Variants of a minibinder against a PD-(D/E)XK nuclease family transposase

The target is a PD-(D/E)XK nuclease family transposase from Bacteroidaceae.

Target sequence, possibly a single domain: MERNNNYDLKLAGYIWSILRTRPIVMMSWGIDTNTVRPVNLGLEFHVQGFRHTGMVQVILDEGKDLFEIHLIPDSEGERKIIEDVYFDMLVSVIDENVEKTDDYEKRISEEYGIIRE

Starting binder sequence: NEEEKEITEEEKKEFLYVLAINAEKFGLKGLFEFGKEEVKKIKVENDLVKITEAMPKVIKKIKKEEAENQ

This is the structural model for those sequences.
């Protein structure tokens, strides 16, 4: 059993620190912050988004020094893995795979009477 | 000190927009009303982080309240 818990906690904390720079974006994913926890070489959390509802895992590929993003649906479906993600692209890649749809802003603005310029 | 950065008016609008999105996703009309009251209190970026961290409890509370009104 790997006993380098300090490394795993620091890595998970580092990943979380990146995500926390965009709290409104995280909130848009429907993130359940009670589910945020370290995993081997990464961080996991549950989301309820327009494109993905389930677990998200952000995993360091040590050989490449780049991240993988794993999308694990709550429903039946295969795990989707996005490879070769730079640290400064974590938020945008998660956002595009969890939340964004083609007419997203139009639908919400029309339904709730909110106009974003 | 990024957490102490003052919230802009554009960020307040984005916050409300996101709460409207979440109200639709969770089927909770009260969640947008919560957002309208919270936006009056938000001053710095750390306030948004705290709201994000509290959101599961907020959603659970609103779900309970809306179920009790059925």
């Amino acid at each position: 059993m790997e006993r380098n818990n300090n490394y795993d906690l620091k890595l998970a904390g580092y990943i979380w620190s990146i995500l926390r720079t965009r709290p409104i974006v995280m909130m848009s994913w429907g993130i359940d912050t009670n589910t945020v926890r370290p995993v081997n070489l990464g961080l996991e959390f549950h989301v309820q988004g327009f494109r993905h509802t389930g677990m998200v895992q952000v995993i360091l590929d040590e050989g490449k020094d780049l991240f993988e993003i794993h999308l694990i649906p709550d429903s039946e479906g295969e795990r989707k893995i996005i490879e070769d993600v730079y640290f400064d692209m974590l938020v945008s890649v998660i956002d595009e795979n969890v939340e964004k749809t083609d007419d997203y802003e139009k639908r919400i603005s029309e339904e709730y009477g909110i106009i974003r310029e | 000190n990024e957490e102490e950065k003052e919230i802009t008016e554009e960020e307040k609008k984005e916050f409300l927009y996101v709460l409207a999105i979440n109200a639709e996703k969770f089927g909770l009309k009260g969640l947008f009303e919560f957002g309208k009251e919270e936006v009056k209190k938000i001053k710095v970026e750390n306030d948004l982080v705290k709201i994000t961290e509290a959101m599961p409890k907020v959603i659970k509370k609103i779900k309970k309240e809306e179920a009790e009104n059925q």

All structures and binding outcomes here come from prediction, not measurement.

The first candidate changes Val49 to Leu in binder helix 3, where the valine rests against target Pro23. It scores below the starting sequence, which remains the working design. No reliable binding position emerges, so the leucine's contacts are unknown. Its extra length may be awkward in this particular background.

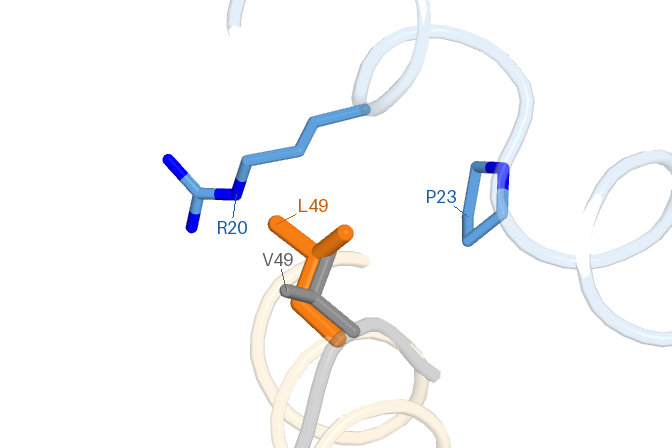
Binder Val49 to Leu near target Arg20 and Pro23, with the old side chain in gray, the new one in orange and target residues in blue. Throughout, dashed lines are the polar contacts of just the one model drawn; the text counts only contacts that most of the models share.

The same contact with target Pro23 is next altered by changing binder Val49 to Tyr. Predicted binding is reduced, and valine stays. The modelled complex is uncertain, but an aromatic ring is plausibly too bulky beside the proline.

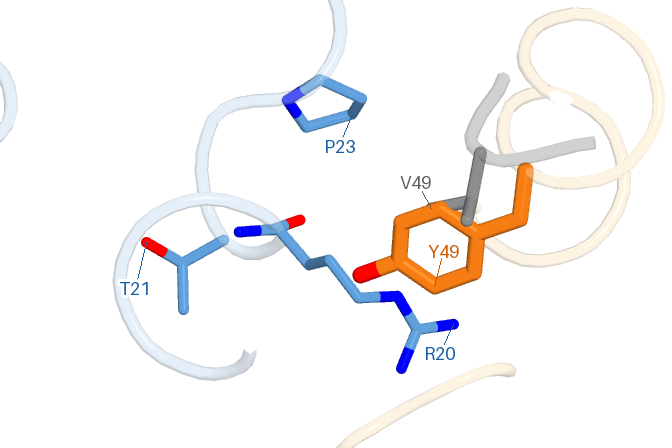
Binder Val49 to Tyr, with target Arg20, Thr21 and Pro23.

In binder helix 1, Ala20 to Val enlarges a residue that lies against target Tyr112. Predicted affinity is far lower, and the change is dropped. The binder cannot be placed with confidence. A branched side chain may crowd the tyrosine, and valine also suits a helix less well than alanine.

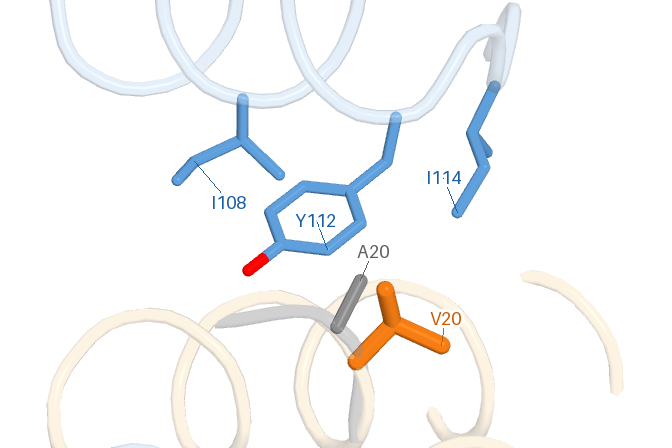
Binder Ala20 to Val, with target Ile108, Tyr112 and Ile114.

Binder Lys25 to Thr replaces a helix 1 residue that hydrogen-bonds to the target backbone at Ser28 and Gln48, touches Gly49 and Phe50, and forms a salt bridge with Glu99. The candidate underperforms in silico and is set aside. Its contacts are unresolved, but short, neutral threonine probably cannot match the reach or charge of lysine.

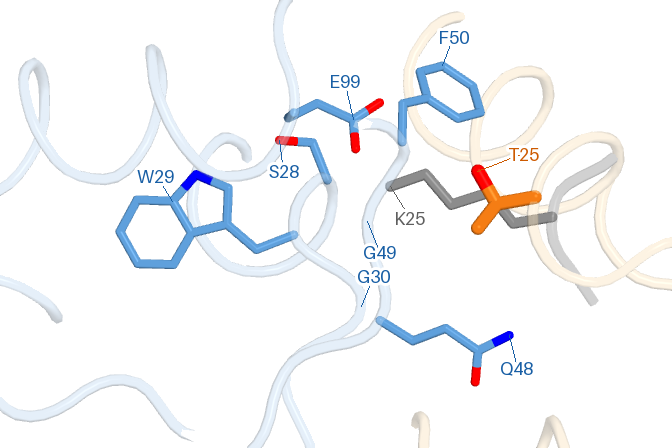
Binder Lys25 to Thr, with target Ser28, Gln48, Gly49, Phe50 and Glu99.

Another helix 1 change, Ala23 to Met, lengthens a binder residue that only grazes target Tyr112. It scores far below the working design, so alanine is retained. There is no dependable model of the complex, and the slight original contact does not explain the loss, though space here may be limited.

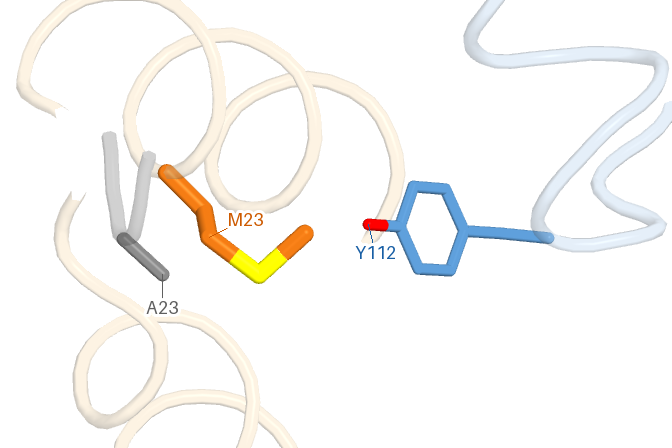
Binder Ala23 to Met beside target Tyr112.

Binder Tyr17 to Leu removes a helix 1 ring that lies against target Tyr104, Glu105, Ile108 and Ile114 and hydrogen-bonds to the Glu105 backbone. Predicted binding is improved, and this becomes the working design. Leucine gives up the hydrogen bond and target Tyr104, keeps the other neighbours and adds Ser109. A smaller aliphatic group may settle more easily against the target's isoleucines.

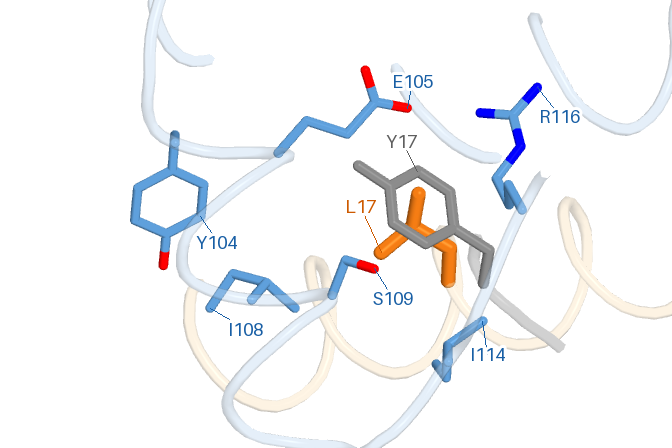
Binder Tyr17 to Leu, with target Tyr104, Glu105, Ile108, Ser109 and Ile114.

With Leu17 in place, binder Val49 to Leu is tried again, the valine still touching target Pro23. Predicted binding is essentially unchanged, and the working design keeps valine. The leucine contacts target Arg20 instead, perhaps an even trade. Its earlier penalty thus seems to depend on the rest of the binder.

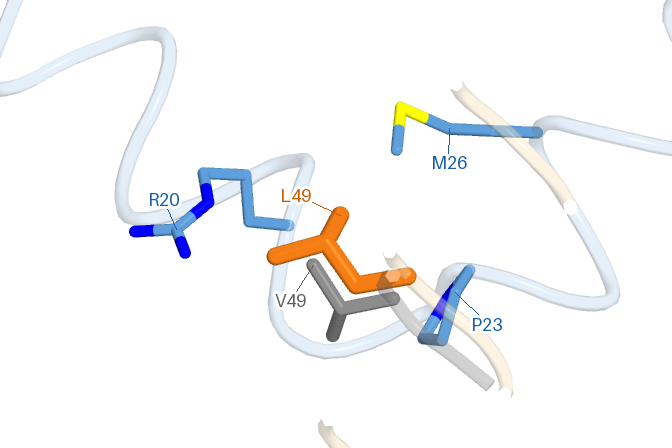
Binder Val49 to Leu, with target Arg20, Pro23 and Met26.

In helix 3, binder Thr52 to Leu replaces a residue that hydrogen-bonds to the backbone of target Pro23 and touches Met26. The candidate scores far below the working design and is not kept. It yields no trustworthy placement. In this background, added hydrophobic surface may fail to make up for the lost hydroxyl.

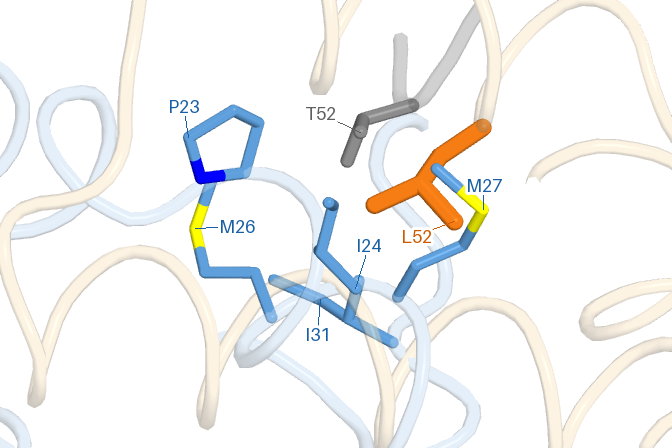
Binder Thr52 to Leu, with target Pro23, Met26 and Met27.

Binder Asn22 to Phe alters a helix 1 side chain that hydrogen-bonds to the backbone of target Met27. Predicted affinity is much lower, and asparagine stays. The new contacts are uncertain, but phenylalanine cannot form that bond and may cover a backbone group left without a polar partner.

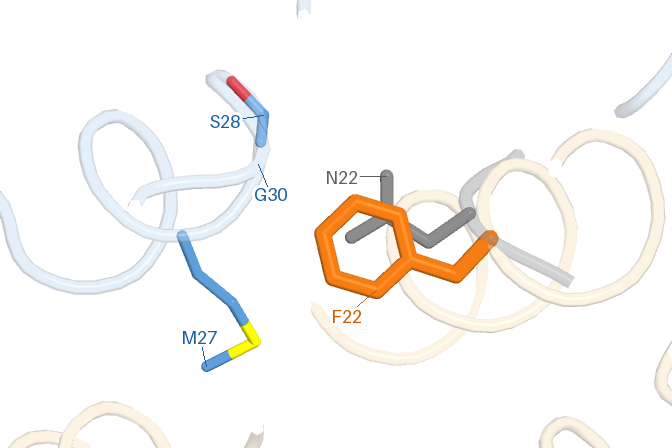
Binder Asn22 to Phe, with target Met27, Ser28 and Gly30.

The next candidate carries Lys13 to Ile in binder helix 1, where lysine lightly brushes target Ile114, Ile115 and Arg116. It underperforms severely in silico and is discarded. No credible complex is obtained. Such faint contacts explain little, although a flexible, polar-tipped chain may suit this target loop better than a branched hydrophobic one.

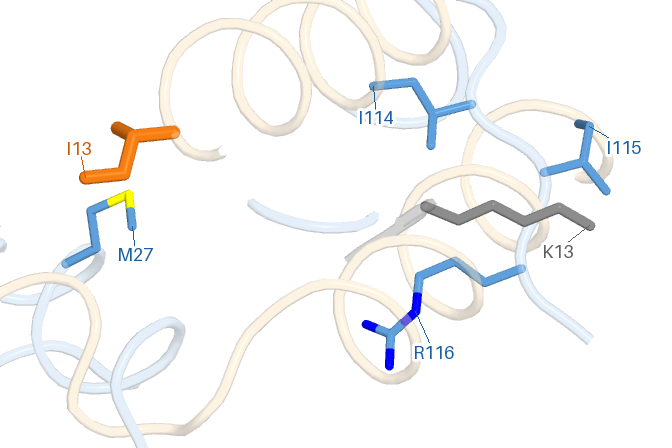
Binder Lys13 to Ile, with target Ile114, Ile115 and Arg116.

Binder Thr52 to Tyr returns to the threonine that bonds to the target's Pro23 backbone and meets Met26. Predicted binding is greatly reduced, leaving the working design as it is. The ring's partners cannot be assigned, and it may simply be too large for the site.

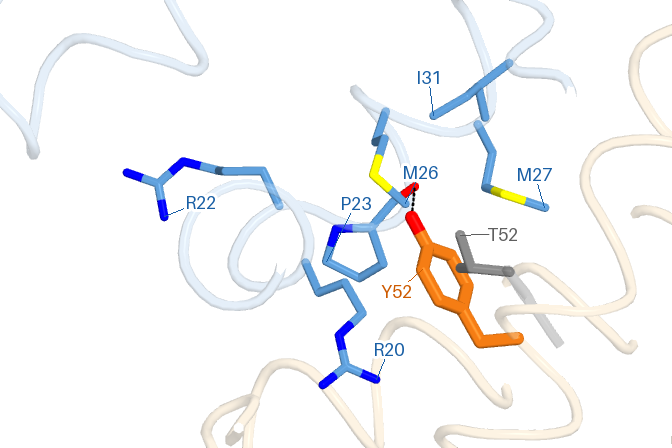
Binder Thr52 to Tyr, with target Pro23, Met26, Met27 and Ile31.

Binder Glu24 to Arg reverses a charge on helix 1. In the working design, the glutamate forms a salt bridge with target Arg107, touches Ile108 and Tyr112, hydrogen-bonds to Tyr112 and sits near the negatively charged Glu111. The candidate outperforms that design in silico and is carried forward. Arginine retains only the target Ile108 contact and gains a salt bridge with Glu111. Turning repulsion into attraction probably outweighs the interactions lost.

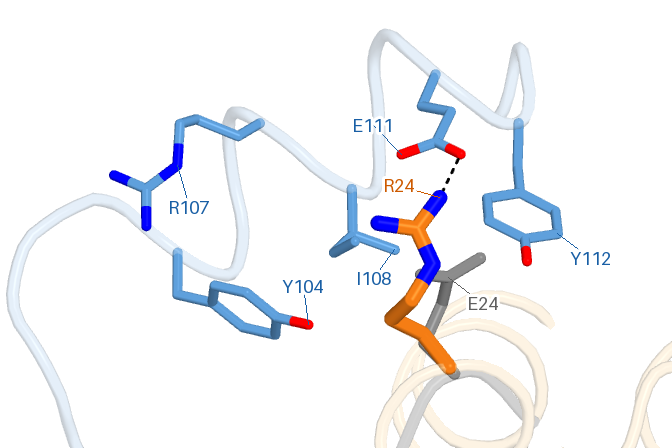
Binder Glu24 to Arg, with target Arg107, Ile108, Glu111 and Tyr112.

On the binder bearing Leu17 and Arg24, Val49 to Glu puts a charge where valine meets target Pro23. Predicted affinity is far lower, and the change is rejected. The binding geometry is unclear. Burying a carboxylate against the nonpolar proline ring is likely costly, even with target Arg20 nearby.

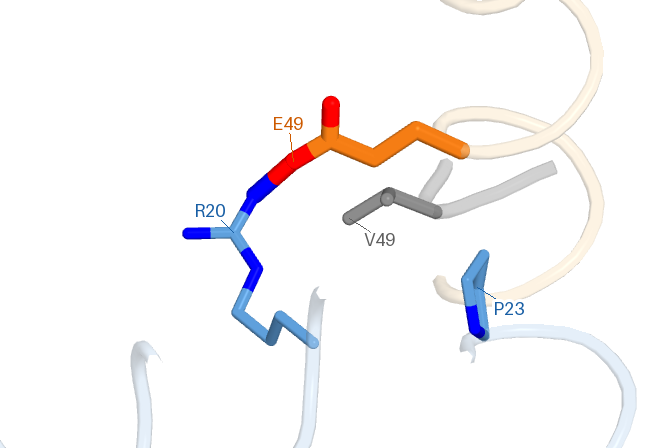
Binder Val49 to Glu, with target Arg20 and Pro23.

Further along helix 3, binder Pro56 to Ala removes a ring that sits against target Asp32 and Asn34. This scores far below the working design, and proline is kept. No convincing arrangement is found. Although alanine usually favors helices, proline may supply a local shape that matches this target loop.

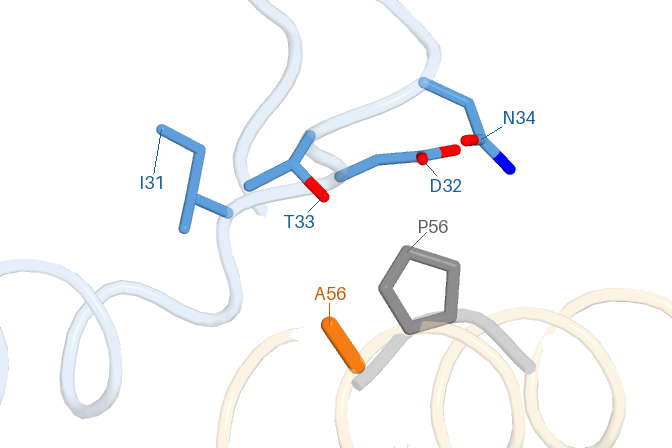
Binder Pro56 to Ala, with target Asp32, Thr33 and Asn34.

Binder Phe15 to Thr exchanges a helix 1 aromatic residue in contact with target Met27 for a small polar one. Predicted binding is sharply reduced, so phenylalanine remains. The model is too uncertain to show new contacts, but threonine would probably leave the methionine less well covered.

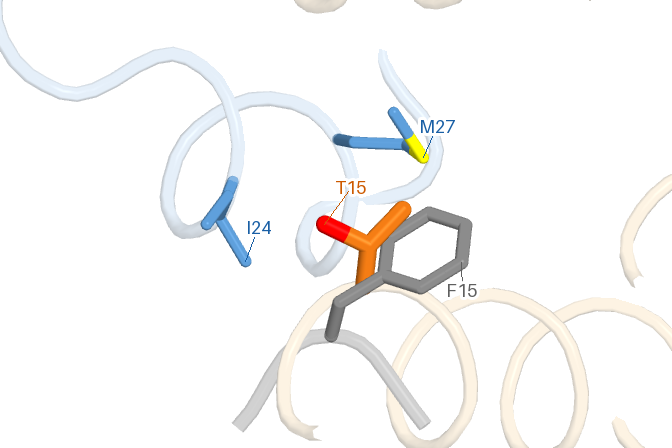
Binder Phe15 to Thr, with target Ile24 and Met27.

One helical turn away, binder Val18 to His changes a residue nestled against target Ile24, Met27 and Ser28. The candidate underperforms by a wide margin in silico and is not adopted. Its position on the target is unresolved. A larger, polar ring likely fits poorly in this mostly hydrophobic patch.

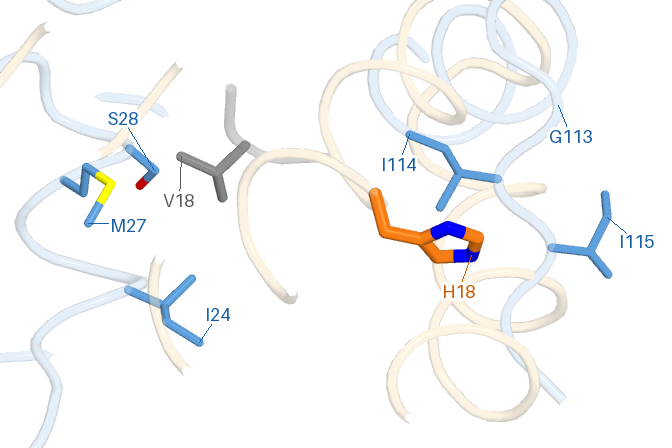
Binder Val18 to His, with target Ile24, Met27 and Ser28.

Binder Thr52 to Leu is now repeated with Arg24 present, the threonine still bonding to the target's Pro23 backbone and touching Met26. Predicted affinity is higher, and the candidate becomes the working design. Leucine lacks the hydrogen bond but lies against target Pro23, Met26, Met27 and Thr33. Elsewhere, binder Glu53 loses a salt bridge with target Arg20, and binder Met55 loses contact with target Met27. The broader packing may pay off only once Arg24 helps seat the binder, though the contacts do not establish why the same change fares so differently.

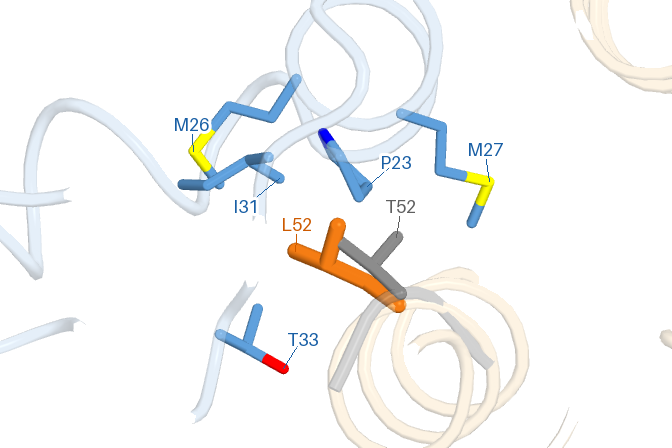
Binder Thr52 to Leu, with target Pro23, Met26, Met27 and Thr33.

The best design overall combines Tyr17 to Leu, Glu24 to Arg and Thr52 to Leu, and in prediction it scores far above the start.

Final binder sequence: NEEEKEITEEEKKEFLLVLAINARKFGLKGLFEFGKEEVKKIKVENDLVKILEAMPKVIKKIKKEEAENQ

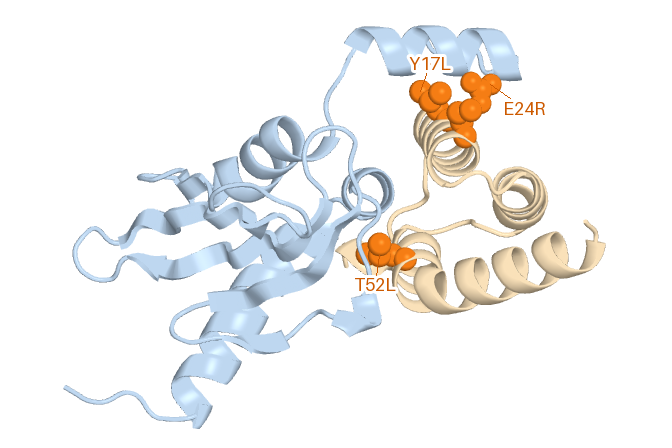
The final complex, with the target in pale blue, the binder in pale orange and the changed side chains Leu17, Arg24 and Leu52 as orange spheres.

The predictions favor a binder that covers target Pro23, Ile24 and Met27 with hydrophobic side chains from helices 1 and 3. These include aromatic Phe15 and compact Val18 and Val49, alongside the untested Leu48 and Ile51. Leucine is preferred at binder position 52, but only in the background containing Arg24. Against the target surface around Ile108, Glu111 and Tyr112, helix 1 does best with aliphatic Leu17, small Ala20 and Ala23, and positive Arg24.

The predictions also favor keeping the binder's polar links: Asn22 to the target's Met27 backbone, Lys25 to its backbone and Glu99, and Lys13, which reaches the target's Ile115 backbone in the final model. Binder Pro56 is best left against the target's Asp32 to Asn34 stretch. Changes to avoid in the binder are added bulk at positions 20 and 23, aromatic rings at 22, 49 and 52, polar replacements at 15 and 18, negative charge at 24 and 49, and short branched residues in place of Lys13 or Lys25.